Mutating a minibinder against a Cyanovirin-N domain-containing protein

The target is a Cyanovirin-N domain-containing protein from Hypholoma sublateritium.

Target sequence: MQLTTTFIAVFATAFAAFRGAEAQGFGVTCTNPVLSGSILTATCGNGHGGQTNSALDLNACVGLSGGNLVCQSNGDFLAHGCTGCSLIDVVISCDCPGFTFITLDECVTNDFGLLTCS

Starting binder: DLEEKKKEVKEKLIELIEEYLELKEKRGADFTDEEMKEKLFKLLVEHIEEVLEKQFDDEEVREELLEELKEVIKEKIEEFEEKQQQ

A model of the two together, with the target as the first chain:
């Protein structure tokens, strides 16, 4: 069956193409990110030529490990003692209680106009 | 100890500066454009001022660190500019 040989070659090519594509954080297709408490809001492209205003509670995406902000499902970073958080573009800085920061593009993506945890 | 805290905060802020600028480069920022460079410098300075205000009560400590970090920002922006002028 020649079908199996063709499938393997196509799969290998498609795999290489997908491996070459870097995972995109929300900052690529969203604008005007704003932080209010734990809530990130941004205006995000929806994949259809339009935009959606979306909000996400970063407690769902961000936690604390060894005094450092990390991407963590239901990480509850504010409950672990982070305060004084502020945002520059997609980079969040907090006192946890020591100063720490993380690039939210690592933790948050745009899913067709909706901010979601990566 | 104040001197240890100054060192730790400064080192983390230098890491933040480099990560932020690297991200902006990857997202298409033109480091040969003077308007872009001035915008990035201003945004980083504003953010660093906010962090230092929360970390240190002593204005002289904050001003000293800010001036040191401004020089770091200028050096890093220049490094990215040189890289793009290949």
């Amino acid at each position: 069956m020649q079908l199996t040989t063709t499938f393997i070659a196509v799969f290998a090519t498609a795999f290489a193409a997908f491996r070459g594509a870097e995972a995109q954080g929300f900052g690529v297709t969203c604008t005007n990110p704003v932080l209010s408490g734990s809530i990130l809001t941004a205006t995000c492209g929806n994949g259809h030529g339009g935009q959606t205003n979306s909000a996400l509670d970063l407690n769902a995406c961000v936690g604390l490990s060894g005094g450092n902000l990390v991407c963590q499902s239901n990480g509850d970073f504010l409950a672990h003692g982070c305060t004084g958080c502020s945002l520059i573009d997609v980079v969040i800085s907090c006192d946890c209680p020591g100063f720490t920061f993380i690039t939210l593009d690592e933790c948050v993506t745009n899913d067709f106009g909706l901010l979601t945890c990566s | 100890d104040l001197e240890e805290k100054k060192k730790e905060v400064k080192e983390k802020l230098i890491e933040l500066i480099e990560e932020y600028l690297e991200l902006k480069e990857k997202r298409g920022a033109d480091f040969t454009d003077e308007e872009m460079k001035e915008k990035l410098f201003k945004l980083l300075v504003e953010h660093i001022e906010e962090v230092l205000e929360k970390q240190f009560d002593d204005e002289e400590v904050r001003e000293e660190l800010l001036e040191e970090l401004k020089e770091v920002i200028k050096e890093k922006i220049e490094e990215f500019e040189e890289k793009q002028q290949q």

All structures and outcomes here are computed rather than measured, so real binding may differ.

The first candidate combines K24D, R27E, L43F and Q55R, and its complex is predicted to be far less stable. Binder K24 and R27 form salt bridges with target D89 and D105, and the mutations put an acid beside each of these acids. F43 adds packing and R55 pairs with target D95, but the binder shifts position. Repulsion is a likely cause, though this candidate cannot separate the four effects. The starting design remains the parent, on which the next mutation is made.

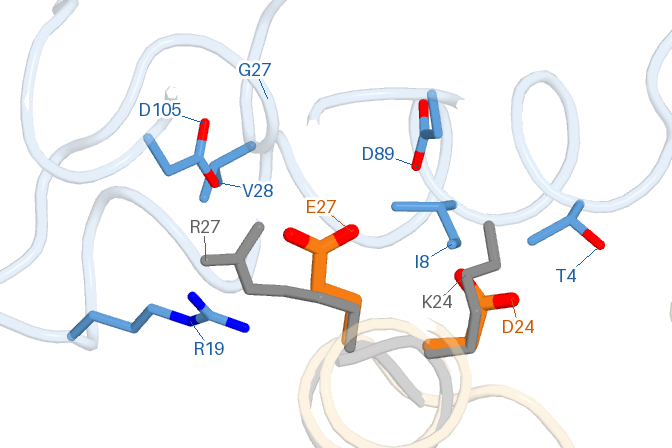
R27E and K24D near target D105 and D89, with old side chains in gray, new ones in orange and target residues in blue. Each close-up shows one of several predicted models, with close polar atoms joined by dashes; a bond that most other predictions lack is treated as absent in the text.

For K12Y, the predicted effect on binding is strongly unfavorable. In the binder's first helix, K12 hydrogen bonds to target N68 and lies against target F99. The variant cannot be placed reliably, perhaps because a rigid ring fits poorly where a flexible chain lay.

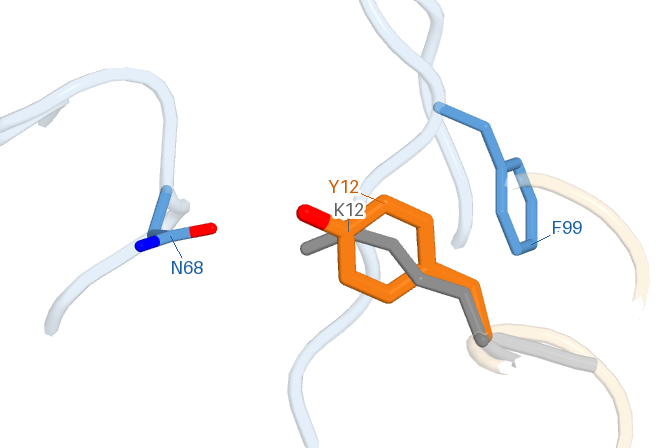
K12Y overlaid on the parent's pose, with target N68 and F99.

The V51S interaction is expected to lose strength against the parent. V51, in the binder's second helix, rests on target F99, whereas serine only grazes it and target S93. A small polar group probably covers the ring less well.

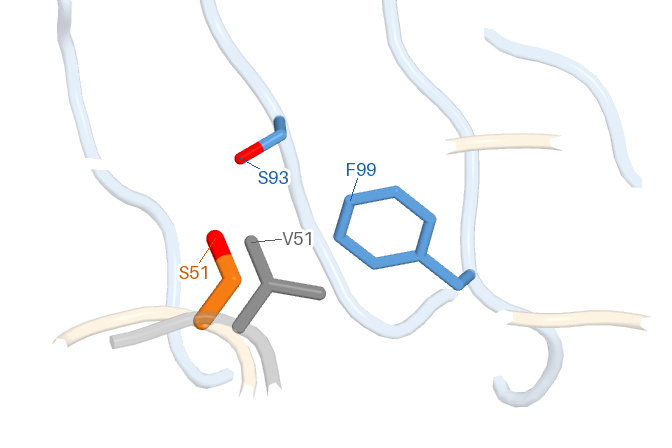
V51S beside target S93 and F99.

Following K54I, the modelled complex is much less stable. Binder K54 touches target G84 and donates a hydrogen bond to its backbone. An isoleucine side chain cannot make that bond, which may be why no convincing arrangement emerges.

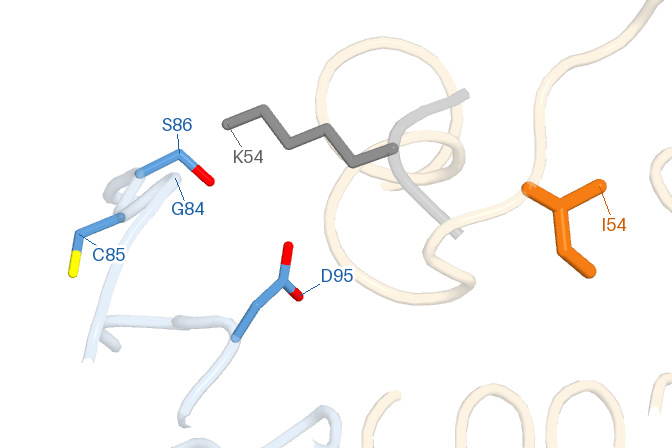
K54I overlaid on the parent's pose, with target G84, C85, S86 and D95.

With L44W, the computed verdict is very unfavorable. Binder L44 sits against target I88, and with tryptophan the binder's placement becomes uncertain. The much larger side chain may not fit here.

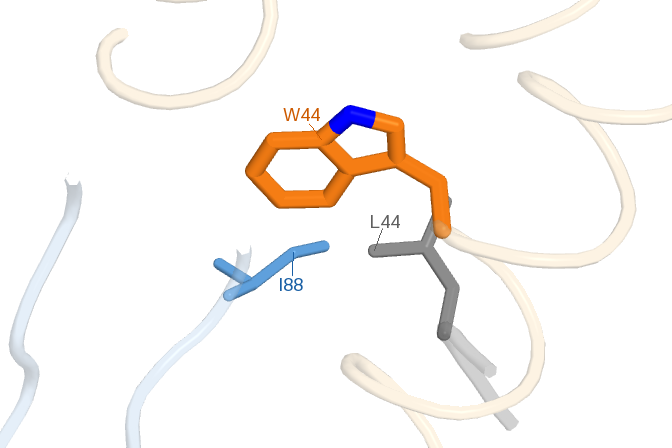
L44W beside target I88.

The Y20H variant is predicted to bind more weakly than the parent. Histidine keeps the tyrosine's contact with target I88 and adds target V91, but binder L44 and H47 lose their packing on target I88 and S86, respectively. The smaller, more polar ring may unsettle its neighbors.

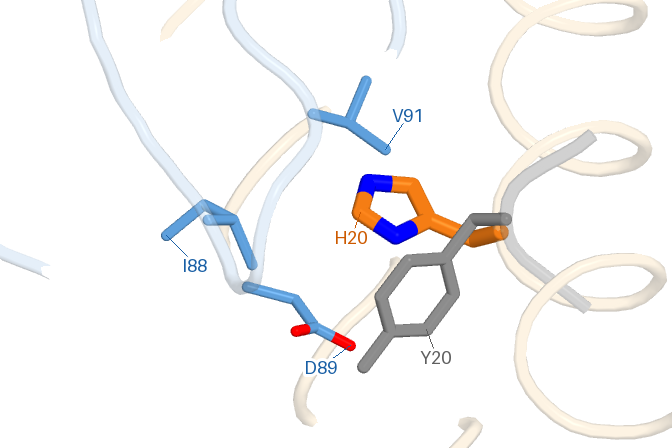
Y20H with target I88, D89 and V91.

After L44M, the complex is expected to be less stable. Methionine hardly reaches target I88, which leucine meets directly. Both are hydrophobic, so the shape of leucine seems to matter.

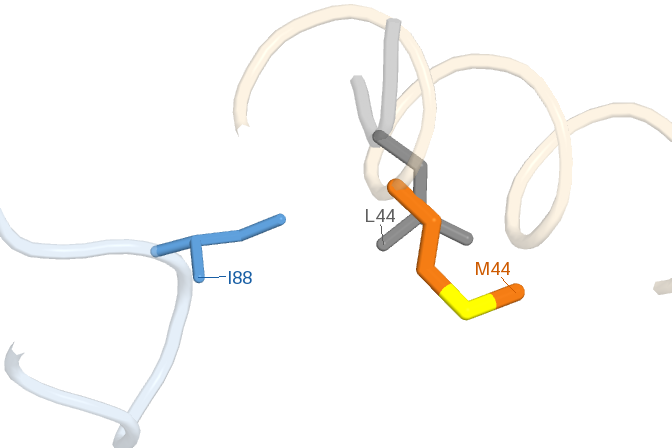
L44M beside target I88.

For L43F alone, the binding prediction is strongly unfavorable. Binder L43 only brushes target I88. Phenylalanine makes fuller contact, but binder L44 loses its hold on that residue and binder E19 loses its hydrogen bond to target T103. The new contact may displace better ones, and it could also have hurt the first candidate.

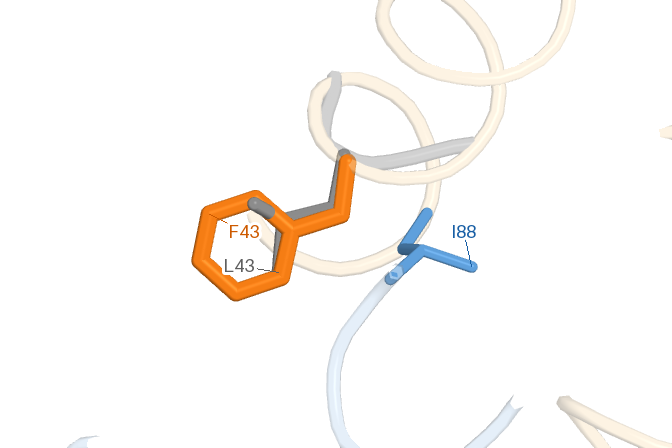
L43F beside target I88, with the parent overlaid on the new pose.

The K24H interaction loses much of the parent's predicted strength. The salt bridge to target D89 becomes a hydrogen bond, while binder R27 and L44 come away from target V28 and I88. Histidine is mostly uncharged, which suggests that this site needs a positive charge.

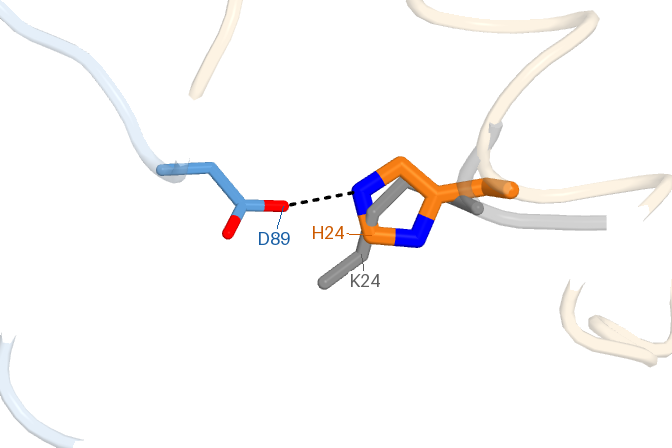
K24H beside target D89.

Following E19V, the complex is predicted to be far more stable. Valine gives up the glutamate's hydrogen bond to target T103 but stays against target F101. Binder Y20 also gains packing on target D89, and binder R27 a salt bridge to it. A compact nonpolar group plausibly suits the aromatic ring better, and removing a negative charge may help near an acidic surface. This candidate becomes the parent.

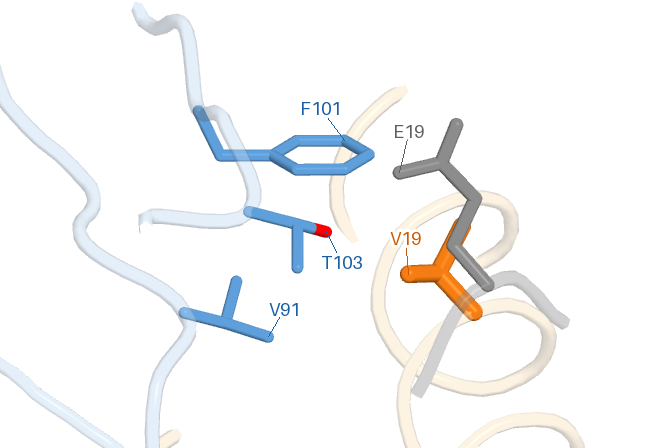
E19V with target V91, F101 and T103.

Taking L13Q, E15G, L16V and L23Y together, the computed verdict is unfavorable. Y23 reaches target V90 and T103 and hydrogen bonds to target D105. However, Q13 leaves target F99, G15 scarcely meets target F101, and V16 trades target V91 and F101 for F99. Thinner hydrophobic packing, along with a glycine in a helix, may outweigh the gain, but no single mutation can be blamed.

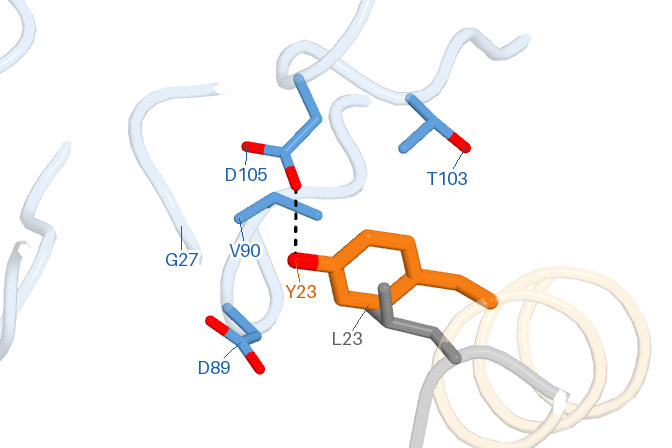
L23Y with target V90, T103 and D105.

The V51F interaction is modelled as far weaker than the parent's. Valine's contact with target F99 gives way to a complex with no dependable geometry. Read alongside V51S, this suggests a space suited to a modest nonpolar side chain.

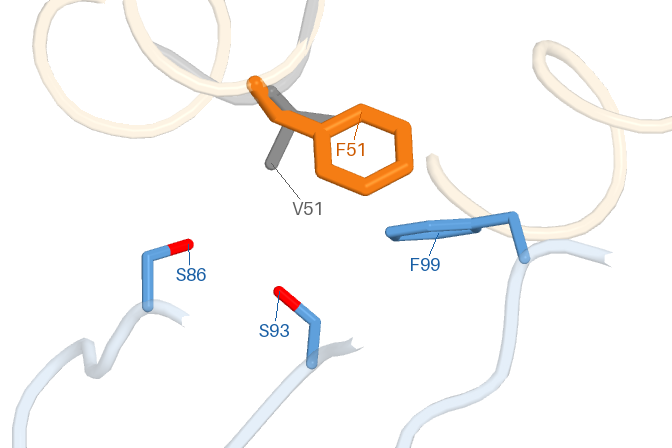
V51F overlaid on the parent's pose, with target S86, S93 and F99.

With L23F, the computed complex is more stable. Binder L23 only skims target D89, V90 and D105, whereas phenylalanine settles against target G27, D89 and V90. Binder K12 and R27 also gain hydrogen bonds to the target backbone at F99 and G27. The ring appears to fill space that leucine leaves open, and L23F is carried forward.

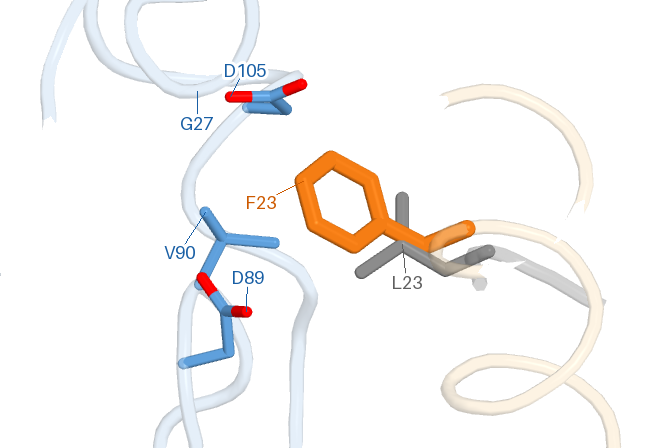
L23F with target G27, D89, V90 and D105.

For E4A, E8D, E15D and K26R together, the predicted effect on binding is favorable. Binder positions 4, 8 and 26 have no lasting contact with the target before or after, and D15 lies against target F101 as E15 does. The only new contact is between binder V19 and target T103, so the contacts explain little of the gain. All four mutations pass into the parent.

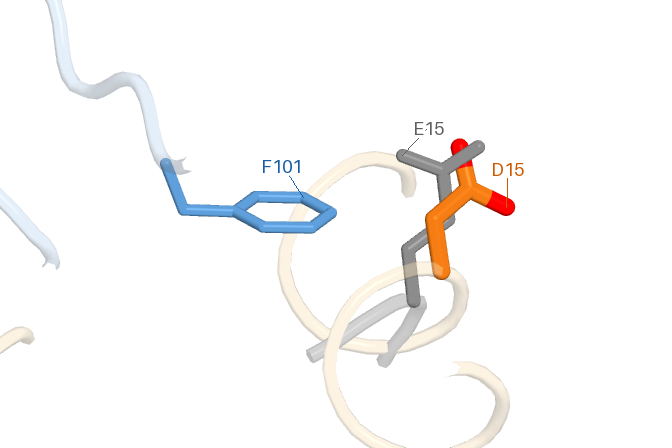
E15D beside target F101.

The Q55L interaction is expected to keep about the parent's strength. Leucine loses glutamine's hydrogen bond to target D95 but touches both D95 and F99 on the target. Other hydrogen bonds come and go, with binder K54 switching from the backbone of target G84 to that of C85. The changes seem to cancel, and the mutation is not kept.

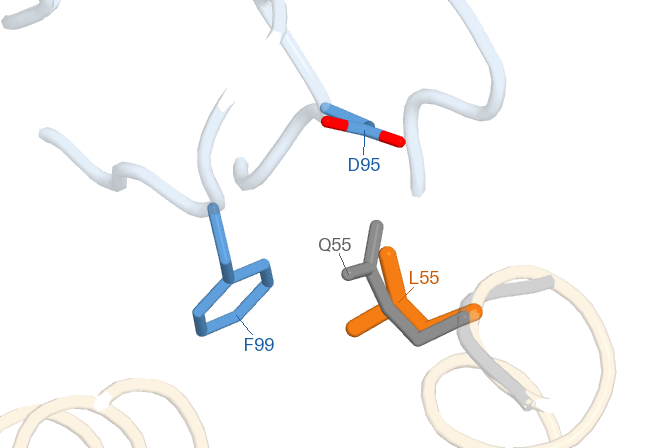
Q55L with target D95 and F99, with the parent overlaid on the new pose.

Following K12W, F23Y, R27Y and V51L, the predicted complex is far less stable. In the parent, K12 and V51 lie against target F99, F23 covers target G27, D89 and V90, and R27 hydrogen bonds to the target backbone at G27 and C30. The variant has no trustworthy placement, so the cause is unresolved, though a ring at position 12 recalls K12Y.

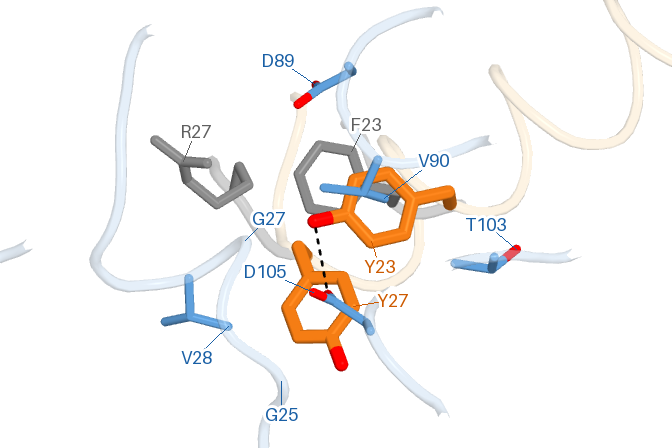
F23Y and R27Y with target G27, V28, D89, V90 and D105.

For L43E, the computed verdict is neutral. Glutamate, like leucine, stays at the fringe of target I88, and binder K24 gains packing on target D89. Position 43 apparently tolerates a charge better than a ring that presses into the interface. The parent keeps its leucine.

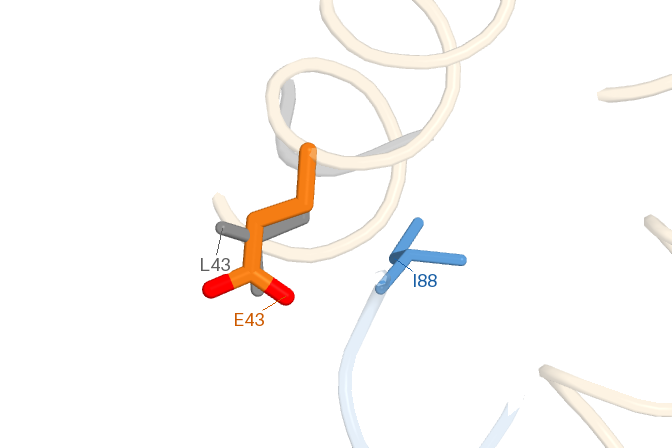
L43E beside target I88.

The K12F variant is predicted to bind much more weakly than the parent. Phenylalanine spreads over target S93, F99, T100 and F101 but loses lysine's hydrogen bond to the F99 backbone. Binder L13, L16 and V19 also lose contact with target F99, V91 and T103, respectively. The ring seems to make its own contacts at the expense of the rest of the helix.

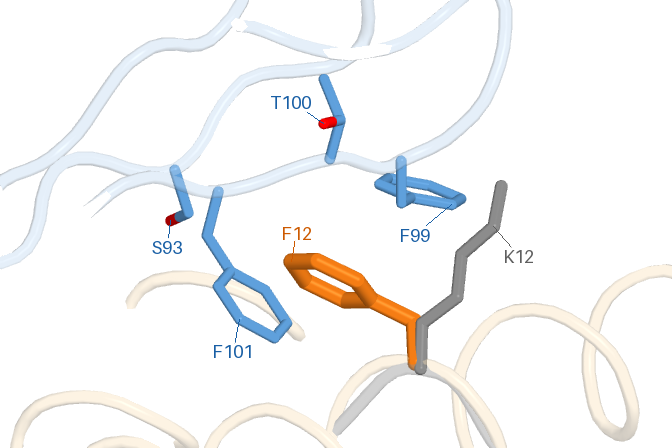
K12F with target S93, F99, T100 and F101, with the parent overlaid on the new pose.

After Y20E, R26Q, L44I and Q55L, the modelled complex is less stable. E20 brings a negative charge close to target D89, I44 largely withdraws from target I88, and binder V19 loses target F101 and T103. Position 26 still makes no consistent contact, and Q55L is neutral alone, so positions 20 and 44 are the likelier causes. These mutations are dropped.

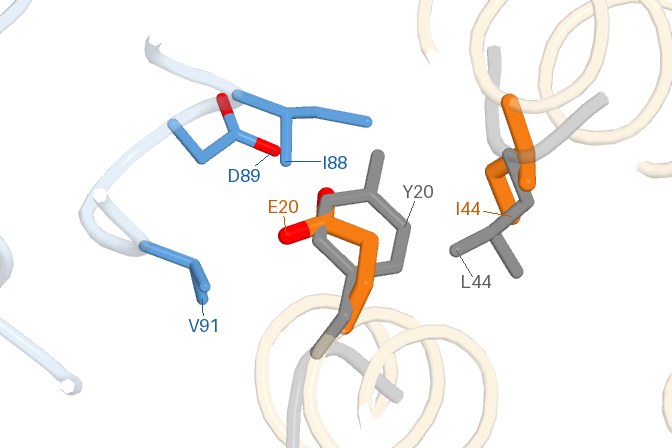
Y20E and L44I with target I88, D89 and V91.

The best design overall carries E4A, E8D, E15D, E19V, L23F and K26R. It is predicted to bind far better than the start, with a confidently modelled interface.

Final binder: DLEAKKKDVKEKLIDLIEVYLEFKERRGADFTDEEMKEKLFKLLVEHIEEVLEKQFDDEEVREELLEELKEVIKEKIEEFEEKQQQ

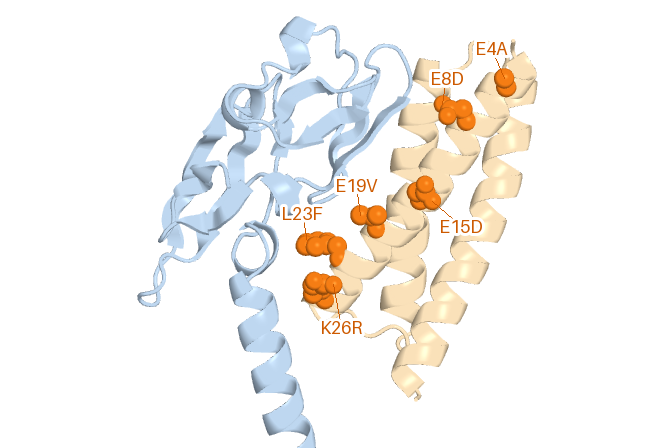
The final complex, with the target in pale blue, the binder in pale orange and the mutated side chains as orange spheres.

The predictions favor a binder that covers target I88, V91, F99 and F101 with closely fitting, largely nonpolar side chains: L13, L16, V19 and Y20 on its first helix, and L44 and V51 on its second. The clearest gains come from valine at binder position 19, against target F101, and phenylalanine at position 23, against target G27, D89 and V90.

Around this core, the predictions favor a positive K24 facing target D89, and flexible lysines at binder positions 12 and 54 that can hydrogen bond to the target backbone. Binder R27 and H47 add further hydrogen bonds, though neither is tested alone, while position 55 accepts glutamine or leucine. They disfavor acidic side chains close to target D89 and D105, aromatic rings at binder positions 12, 43, 44 and 51, and replacements that loosen the packing on target I88 or F99.